Designing a nanobody against a DUF1905 domain-containing protein

The chosen site on this DUF1905 domain-containing protein poses a mixed chemical problem. Its strands offer hydrophobic side chains and glycines, while lysines and arginines lie close by. A binder has to cover the nonpolar surface without burying those charges unpaired.

Target sequence: MENKEAEIKRNVFEFQAVIEAVPDKGGAYVRYPGDIRKELGKGRVKVEVTFDGEPYLGSIVNMGVKNEDGSVCYIIGIRKDIRSKIGKQPGDMVFVKVKEFIK

Starting nanobody: QVQLQESGGGLVQAGGSLRLSCAASGSFFEIIETGWYRQAPGKQRELLASIYPGNFTLYADSVKDRFTISRDNAKNTVYLQINSLKPEDTAVYYCNSWIRLRSGNYDDYWGQGTQVTVSS

Predicted structure:
Amino acid sequence: MENKEAEIKRNVFEFQAVIEAVPDKGGAYVRYPGDIRKELGKGRVKVEVTFDGEPYLGSIVNMGVKNEDGSVCYIIGIRKDIRSKIGKQPGDMVFVKVKEFIK
Amino acid sequence: QVQLQESGGGLVQAGGSLRLSCAASGSFFEIIETGWYRQAPGKQRELLASIYPGNFTLYADSVKDRFTISRDNAKNTVYLQINSLKPEDTAVYYCNSWIRLRSGNYDDYWGQGTQVTVSS
Repeated sequence: MENKEAEIKRNVFEFQAVIEAVPDKGGAYVRYPGDIRKELGKGRVKVEVTFDGEPYLGSIVNMGVKNEDGSVCYIIGIRKDIRSKIGKQPGDMVFVKVKEFIK
Repeated sequence: QVQLQESGGGLVQAGGSLRLSCAASGSFFEIIETGWYRQAPGKQRELLASIYPGNFTLYADSVKDRFTISRDNAKNTVYLQINSLKPEDTAVYYCNSWIRLRSGNYDDYWGQGTQVTVSS
């Protein structure tokens, strides 16, 4: 019996999020509403992501942001060049599509 | 073929500073992401800071006031400046880079680590 293809077809996870600034450091991110530890068994996931349809490669990571209940809130960084292309800045809402990058 | 080499660790007194380096060598097209991690004995490896093209950076809350990630593209080197060091910062520090190879494939590379020991 053949295993499923080594290339895993993940569902695209879609959500809207507010772009949040990293104080004093100039970075920005969106909160990821899922829990990659439960979903994928990983504390960091490499992803193909789009922000308002603009694609790039990034990671879902734990950087110490917490949900209201104290659990880990994973984040996805949103680079300045991407923010410039979509014409958005911290405080703005962005539509996010994300799936795990499989090499 | 691609190698990452950390350097800059050592023994330092509490309150001191170190500058860690992560030099990439070999044949590759582009570095997508570099992260600095640390692992103390008996603990899980934790991500401290990441840097992306265009000098976009992210930091773990636990270190954002004391650590700074930066890079020198001409040297293919990423730095981690670690200030106001505490005994709790004692760990092996690793860099990891997600790299696009000239073949078009992508892969992660880890360095061997550099020991940071902070004495009281």

Residues are numbered sequentially along each chain, not by an antibody scheme. All structures and changes in binding described here come from computer prediction, with nothing measured at the bench. Each mutant is made from and compared with the template, the best design up to that point.

1. What happens with E33T/L58I, in CDR1 and CDR2? Computed binding drops sharply. In the template, E33 forms a salt bridge with target R44 and a hydrogen bond with target S59, while L58 rests on target G77. The mutant has no reliable docked position. Losing the charge pair is a plausible cause, but the pair of substitutions cannot be separated.

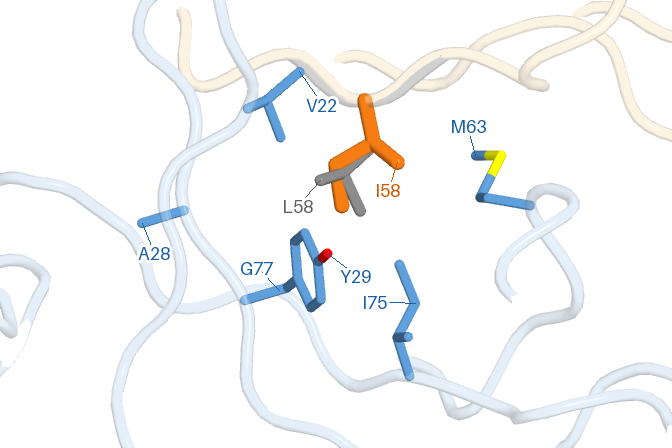
L58I on the template's pose near target V22, A28, M63 and G77, with the old side chain gray, the new one orange and target residues blue. Each close-up shows one of several predicted models, with close polar atoms joined by dashes; the text goes by what most predictions agree on, which may be fewer bonds.

2. How does W98F/D108Y in CDR3 fare? It is predicted to weaken binding greatly. W98 normally spreads across target K46, L57, G58 and F101, and D108 pairs with the charge of K46. Shrinking the ring and removing the acid may leave that lysine poorly accommodated, though the mutant's placement is too uncertain to show it.

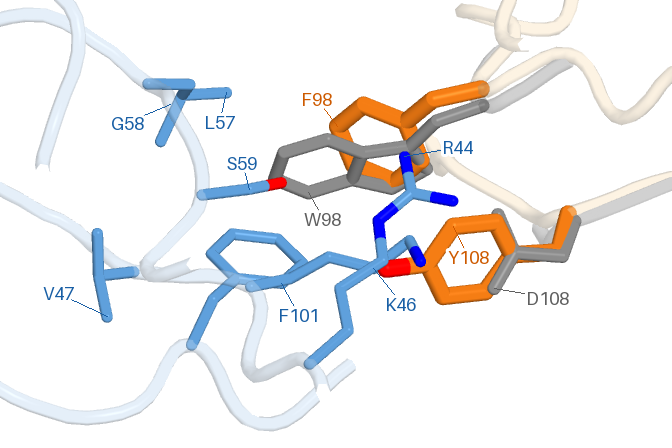
W98F/D108Y on the template's pose, with target K46, L57, G58 and F101.

3. What does S50M do in CDR2? Computed binding goes up a great deal, and this mutant becomes the template. Serine only grazes target M63, and methionine brushes target R44, V61 and M63. Elsewhere, binder I32 gains contact with target L57, and binder D107 loses its salt bridge to target K103. The flexible, nonpolar chain may fill spare room, but such light contacts do not fully explain so large a gain.

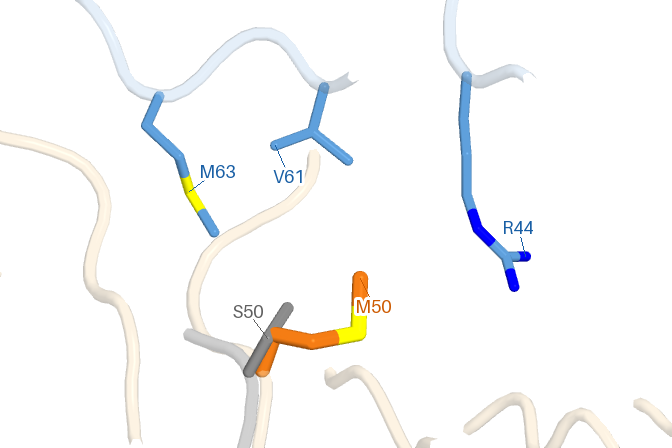
S50M beside target R44, V61 and M63.

4. What follows from E33Y/N96W, in CDR1 and CDR3? The pair is expected to hurt badly. Both original residues engage target R44, E33 through its salt bridge and N96 through a hydrogen bond. Bulky rings probably cannot reproduce that polar arrangement, and no dependable complex emerges.

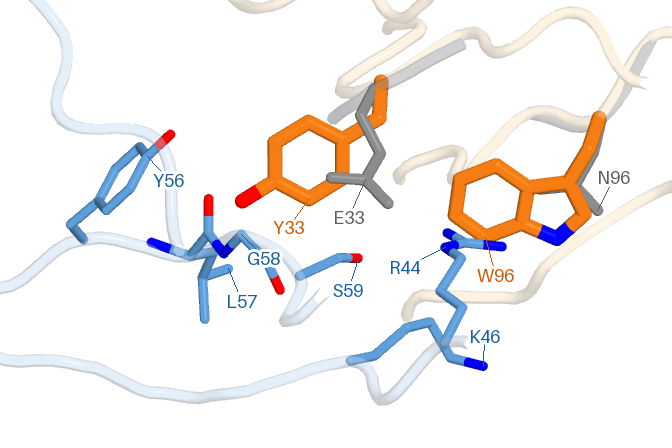
E33Y/N96W on the template's pose, with target R44, K46, G58 and S59.

5. What is the effect of E33L alone? Computed binding falls steeply. Leucine can make neither the salt bridge to target R44 nor the hydrogen bond to target S59. The nanobody docks differently, with L33 against target F13, F15 and P33, which suggests that the glutamate helps fix the original orientation.

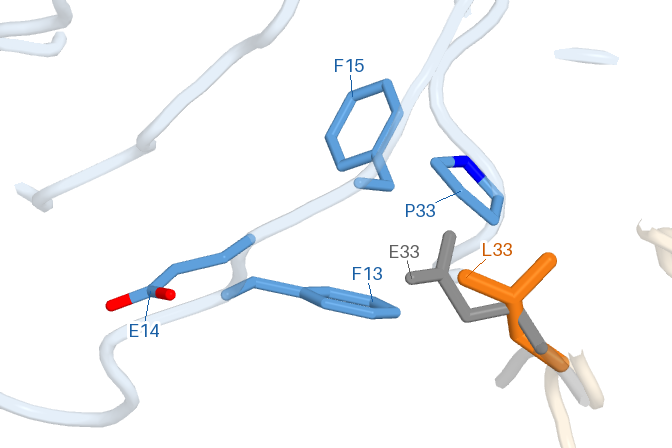
E33L with the old binder laid onto the new pose, near target F13, F15 and P33.

6. Where does F56L/D107E, in CDR2 and CDR3, lead? It is predicted to strengthen binding, and both substitutions are carried forward. Leucine touches the same target residues as phenylalanine: G27, G77, I78 and R79. Neither acid at binder position 107 holds a lasting contact, and binder A60 leaves target M63. The smaller leucine may fit more comfortably, but the contacts show no clear cause, and neither substitution can take the credit alone.

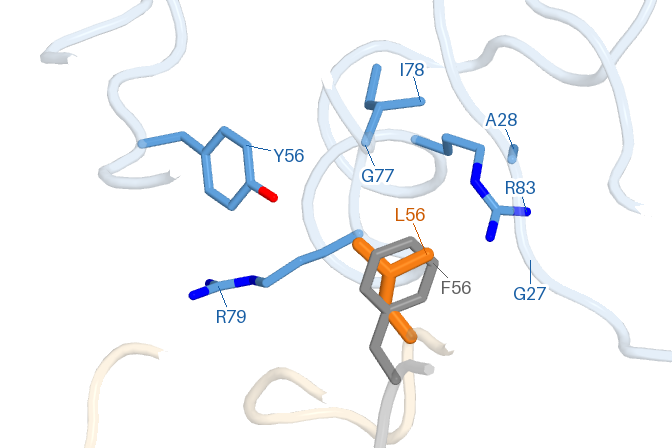
F56L among target G27, G77, I78 and R79.

7. How does the interface respond to M50F? Computed binding goes down heavily. Phenylalanine presses against target R44 and V61, which methionine only skims, and binder W98 loses target G58. A rigid ring may crowd this spot and shift its neighbors, so closer contact need not mean a better fit.

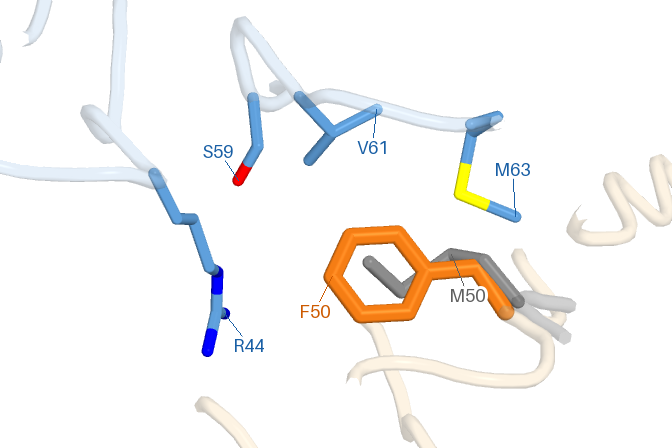
M50F beside target R44, V61 and M63.

8. What comes of G54K in CDR2? It is expected to help, and the mutant is the new template. Glycine has no consistent partner, whereas lysine lies against D81 in a target helix. A positive side chain plausibly suits this acidic spot on a largely basic site, although the modelled contact is not a salt bridge.

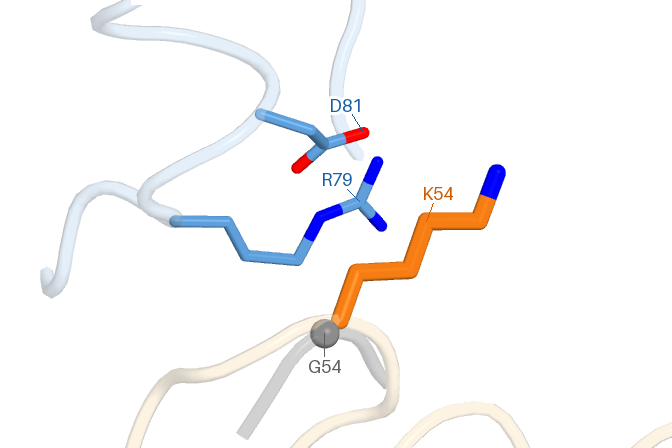
G54K near target R79 and D81.

9. What does E33F do? It is predicted to weaken binding severely, and the nanobody finds no convincing position. Phenylalanine offers no charge to target R44 and no side-chain hydrogen bond to target S59. Together with E33L, this points to a need for the glutamate's polar chemistry, which hydrophobic bulk does not replace.

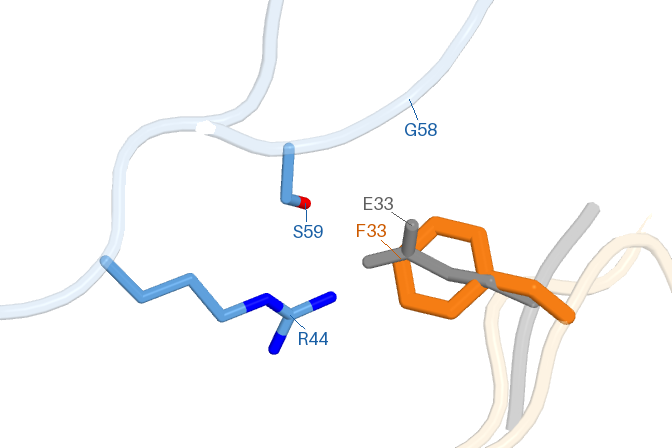
E33F on the template's pose, with target R44, G58 and S59.

10. How does L56Y in CDR2 compare? Computed binding goes down. Leucine touches target G77, I78 and R79, but tyrosine keeps only R79. Binder Y52 also loses its contacts with target Y56 and G58 and its hydrogen bond to the backbone of target S59. Binder K54 gains a salt bridge with target D81, yet that appears too little to offset a less well seated loop.

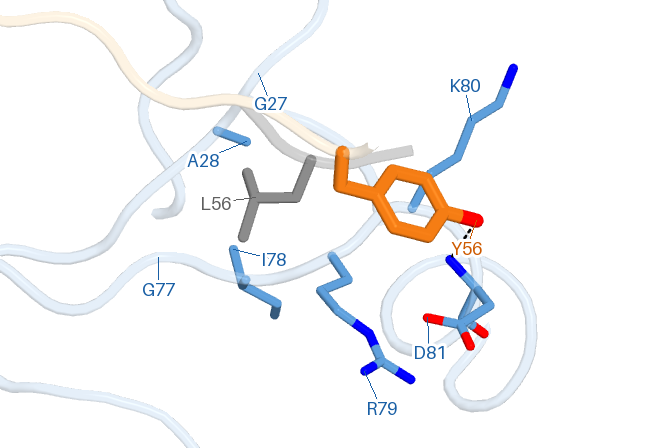
L56Y near target G77, I78 and R79.

11. What is the result of P53A/Y59D, both in CDR2? The combination is expected to hurt. P53's faint contact with target R79 disappears, and D59 forms a salt bridge with target K25 where tyrosine lay against it. Binder E33 gains target G58 and the S59 backbone as binder Y52 loses both. Binder K54 pairs with target D81, but binder I32 leaves target L57. The new charge pairs seemingly fail to repay the rearrangement, which either substitution could cause.

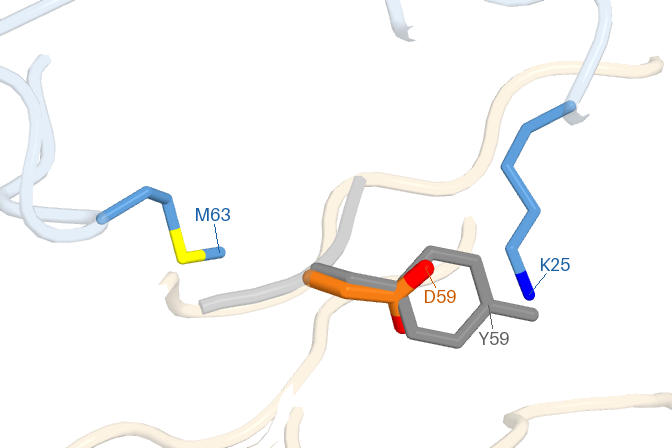
Y59D with target K25 and M63.

12. What happens when CDR2 takes Y52R/L58N? Computed binding plunges, leaving no trustworthy pose. In the template, Y52 touches target Y56, G58 and R79 and hydrogen-bonds to the S59 backbone, while binder L58 covers target G77. Arginine brings positive charge near target R79, and asparagine gives up a nonpolar contact. Either could be responsible.

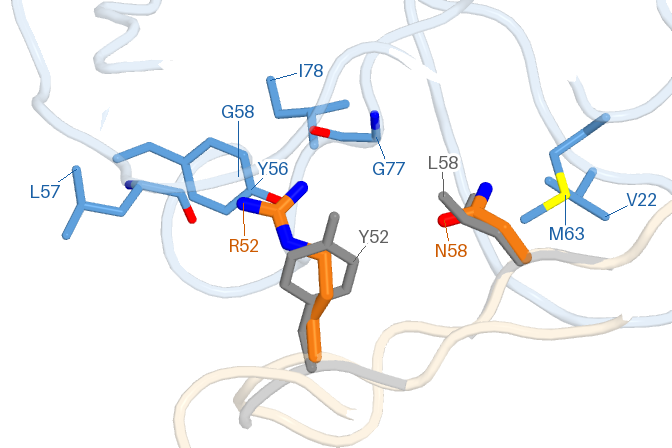
Y52R/L58N on the template's pose, with target Y56, G58 and G77.

13. How does M50D/L56T in CDR2 turn out? It is predicted to weaken binding by a wide margin. Aspartate only grazes target V61 and M63 and does not pair with target R44. Threonine keeps target R79 and adds a hydrogen bond to the K80 backbone, but gives up G77 and I78. Binder I32 loses target L57, and binder K64 its backbone hydrogen bond to target K25. Short polar side chains probably cover these patches poorly, though each one's share is unknown.

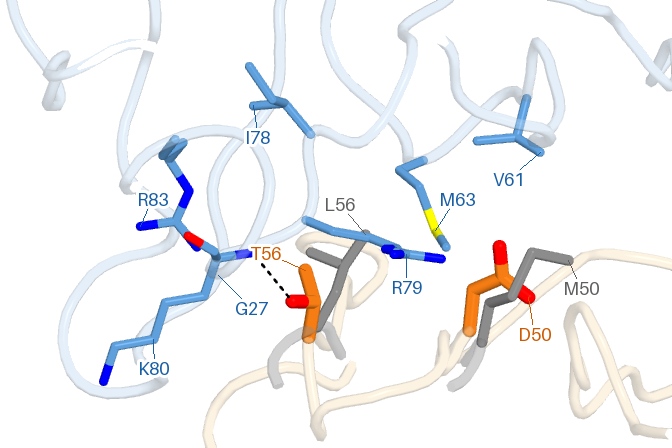
M50D/L56T with target V61, M63, I78, R79 and K80.

14. What does Y52W/N55I bring to CDR2? Computed binding goes far down. Tryptophan retains only target R79 among tyrosine's partners, and the hydrogen bond to the S59 backbone is gone. Isoleucine stays against target K80, as asparagine does, and adds a backbone hydrogen bond to it. Binder M50 settles onto target M63, but binder W98 loses target G58 and binder D108 a salt bridge to target R44. The larger ring may not fit tyrosine's place, although N55I is not tested separately.

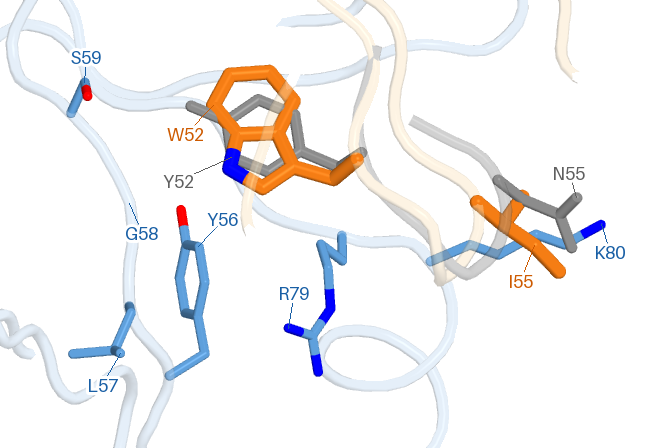
Y52W/N55I with target Y56, G58, S59, R79 and K80.

15. What changes with K54I in CDR2? It is expected to hurt. Isoleucine touches both target R79 and D81, where lysine touches only D81. Since lysine outranks both glycine and isoleucine here, its charge or flexible reach probably matters more than added nonpolar contact.

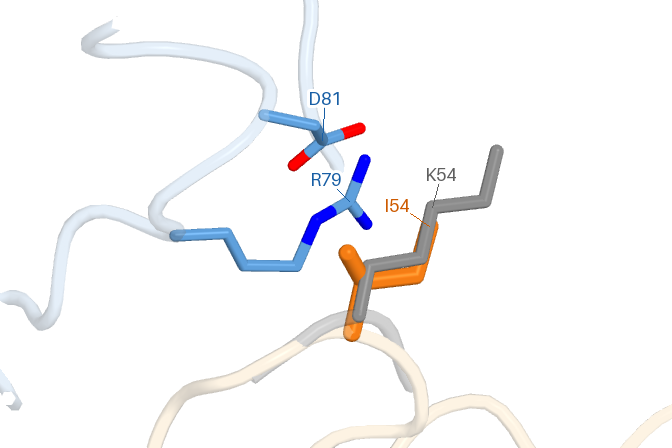
K54I beside target R79 and D81.

16. How does Y52V/W98F, in CDR2 and CDR3, perform? Computed binding drops a long way. Valine holds only target R79, losing Y56, G58 and the S59 backbone. Phenylalanine keeps target K46 and F101 but no longer reaches L57 or G58. Both smaller residues withdraw from the same target strand, a likely cause of the loss despite a new salt bridge from binder E33 to target K46.

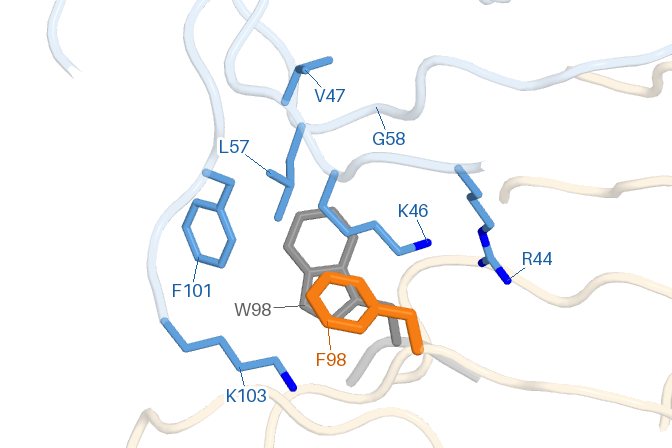
W98F with target K46, L57, G58 and F101.

17. What is the effect of K54G/Y106P, in CDR2 and CDR3? It is predicted to weaken binding. Glycine gives up target D81 and merely brushes K80, while proline keeps target F101 but loses L57. Binder Y52 slips from target G58 and S59, and binder K64 from target K25, although binder L56 and D61 gain target G27 and G64, respectively. Undoing G54K could account for a decline by itself, so proline's contribution is unclear.

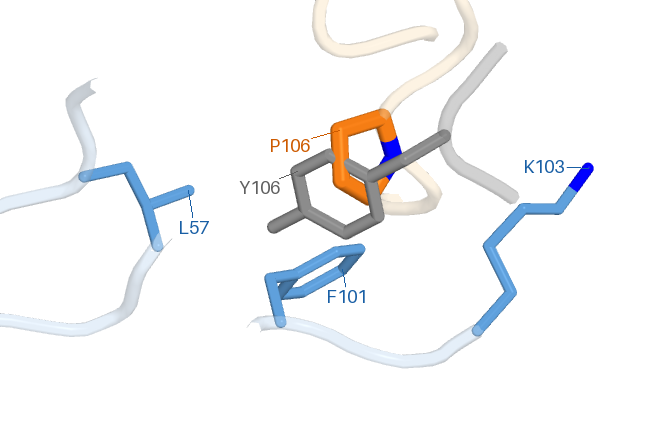
Y106P near target L57, F101 and K103.

18. What does T57R do in CDR2? Computed binding stays about level, and the template is kept. Threonine lightly touches target K25 and G27, and arginine only G27. Neither is much engaged, which may explain why the added size and charge are tolerated.

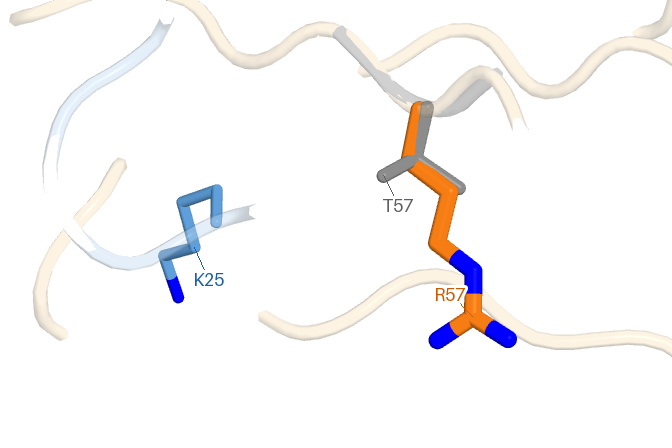
T57R near target K25.

The best design overall is the template from mutant 8, carrying S50M/G54K/F56L/D107E. Its computed binding is far above that of the starting nanobody, and its interface is predicted with confidence.

Final sequence: QVQLQESGGGLVQAGGSLRLSCAASGSFFEIIETGWYRQAPGKQRELLAMIYPKNLTLYADSVKDRFTISRDNAKNTVYLQINSLKPEDTAVYYCNSWIRLRSGNYEDYWGQGTQVTVSS

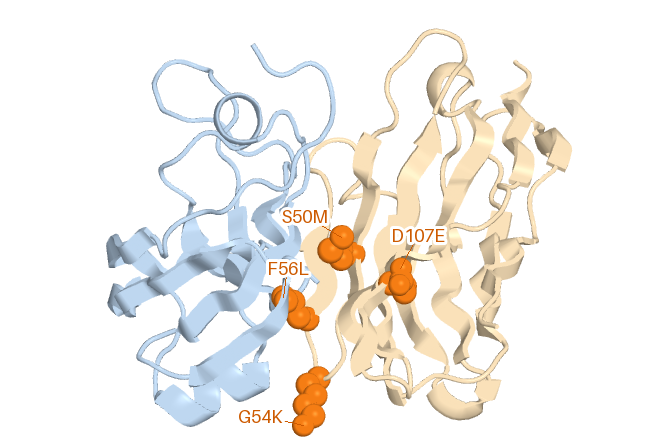
The final complex, with the target pale blue, the binder pale orange and the side chains that differ from the start as orange spheres.

What does this target want from a binder? The predictions favor polar partners for its basic residues. Binder E33, the best-supported anchor, pairs with target R44 and hydrogen-bonds to S59. Binder Y37 and N96 also hydrogen-bond to R44, and binder D108 pairs with both R44 and K46.

Along the target strand from Y56 to S59, they favor tyrosine at binder position 52 and tryptophan at 98, flanked by binder I32 and Y106. Every mutant replacing either central ring does much worse, though each carries a second substitution. Medium-sized nonpolar residues suit the neighboring patches: methionine at 50 near target V61 and M63, and leucines at 56 and 58 over target G77. Lysine is preferred at 54, facing target D81, while position 57 accepts threonine or arginine.

The predictions argue against removing the acid at binder position 33, placing phenylalanine at 50 or tyrosine at 56, or making 50 and 56 both short and polar. They also warn against accepting an extra salt bridge or hydrogen bond at the cost of contact with the target's central strand.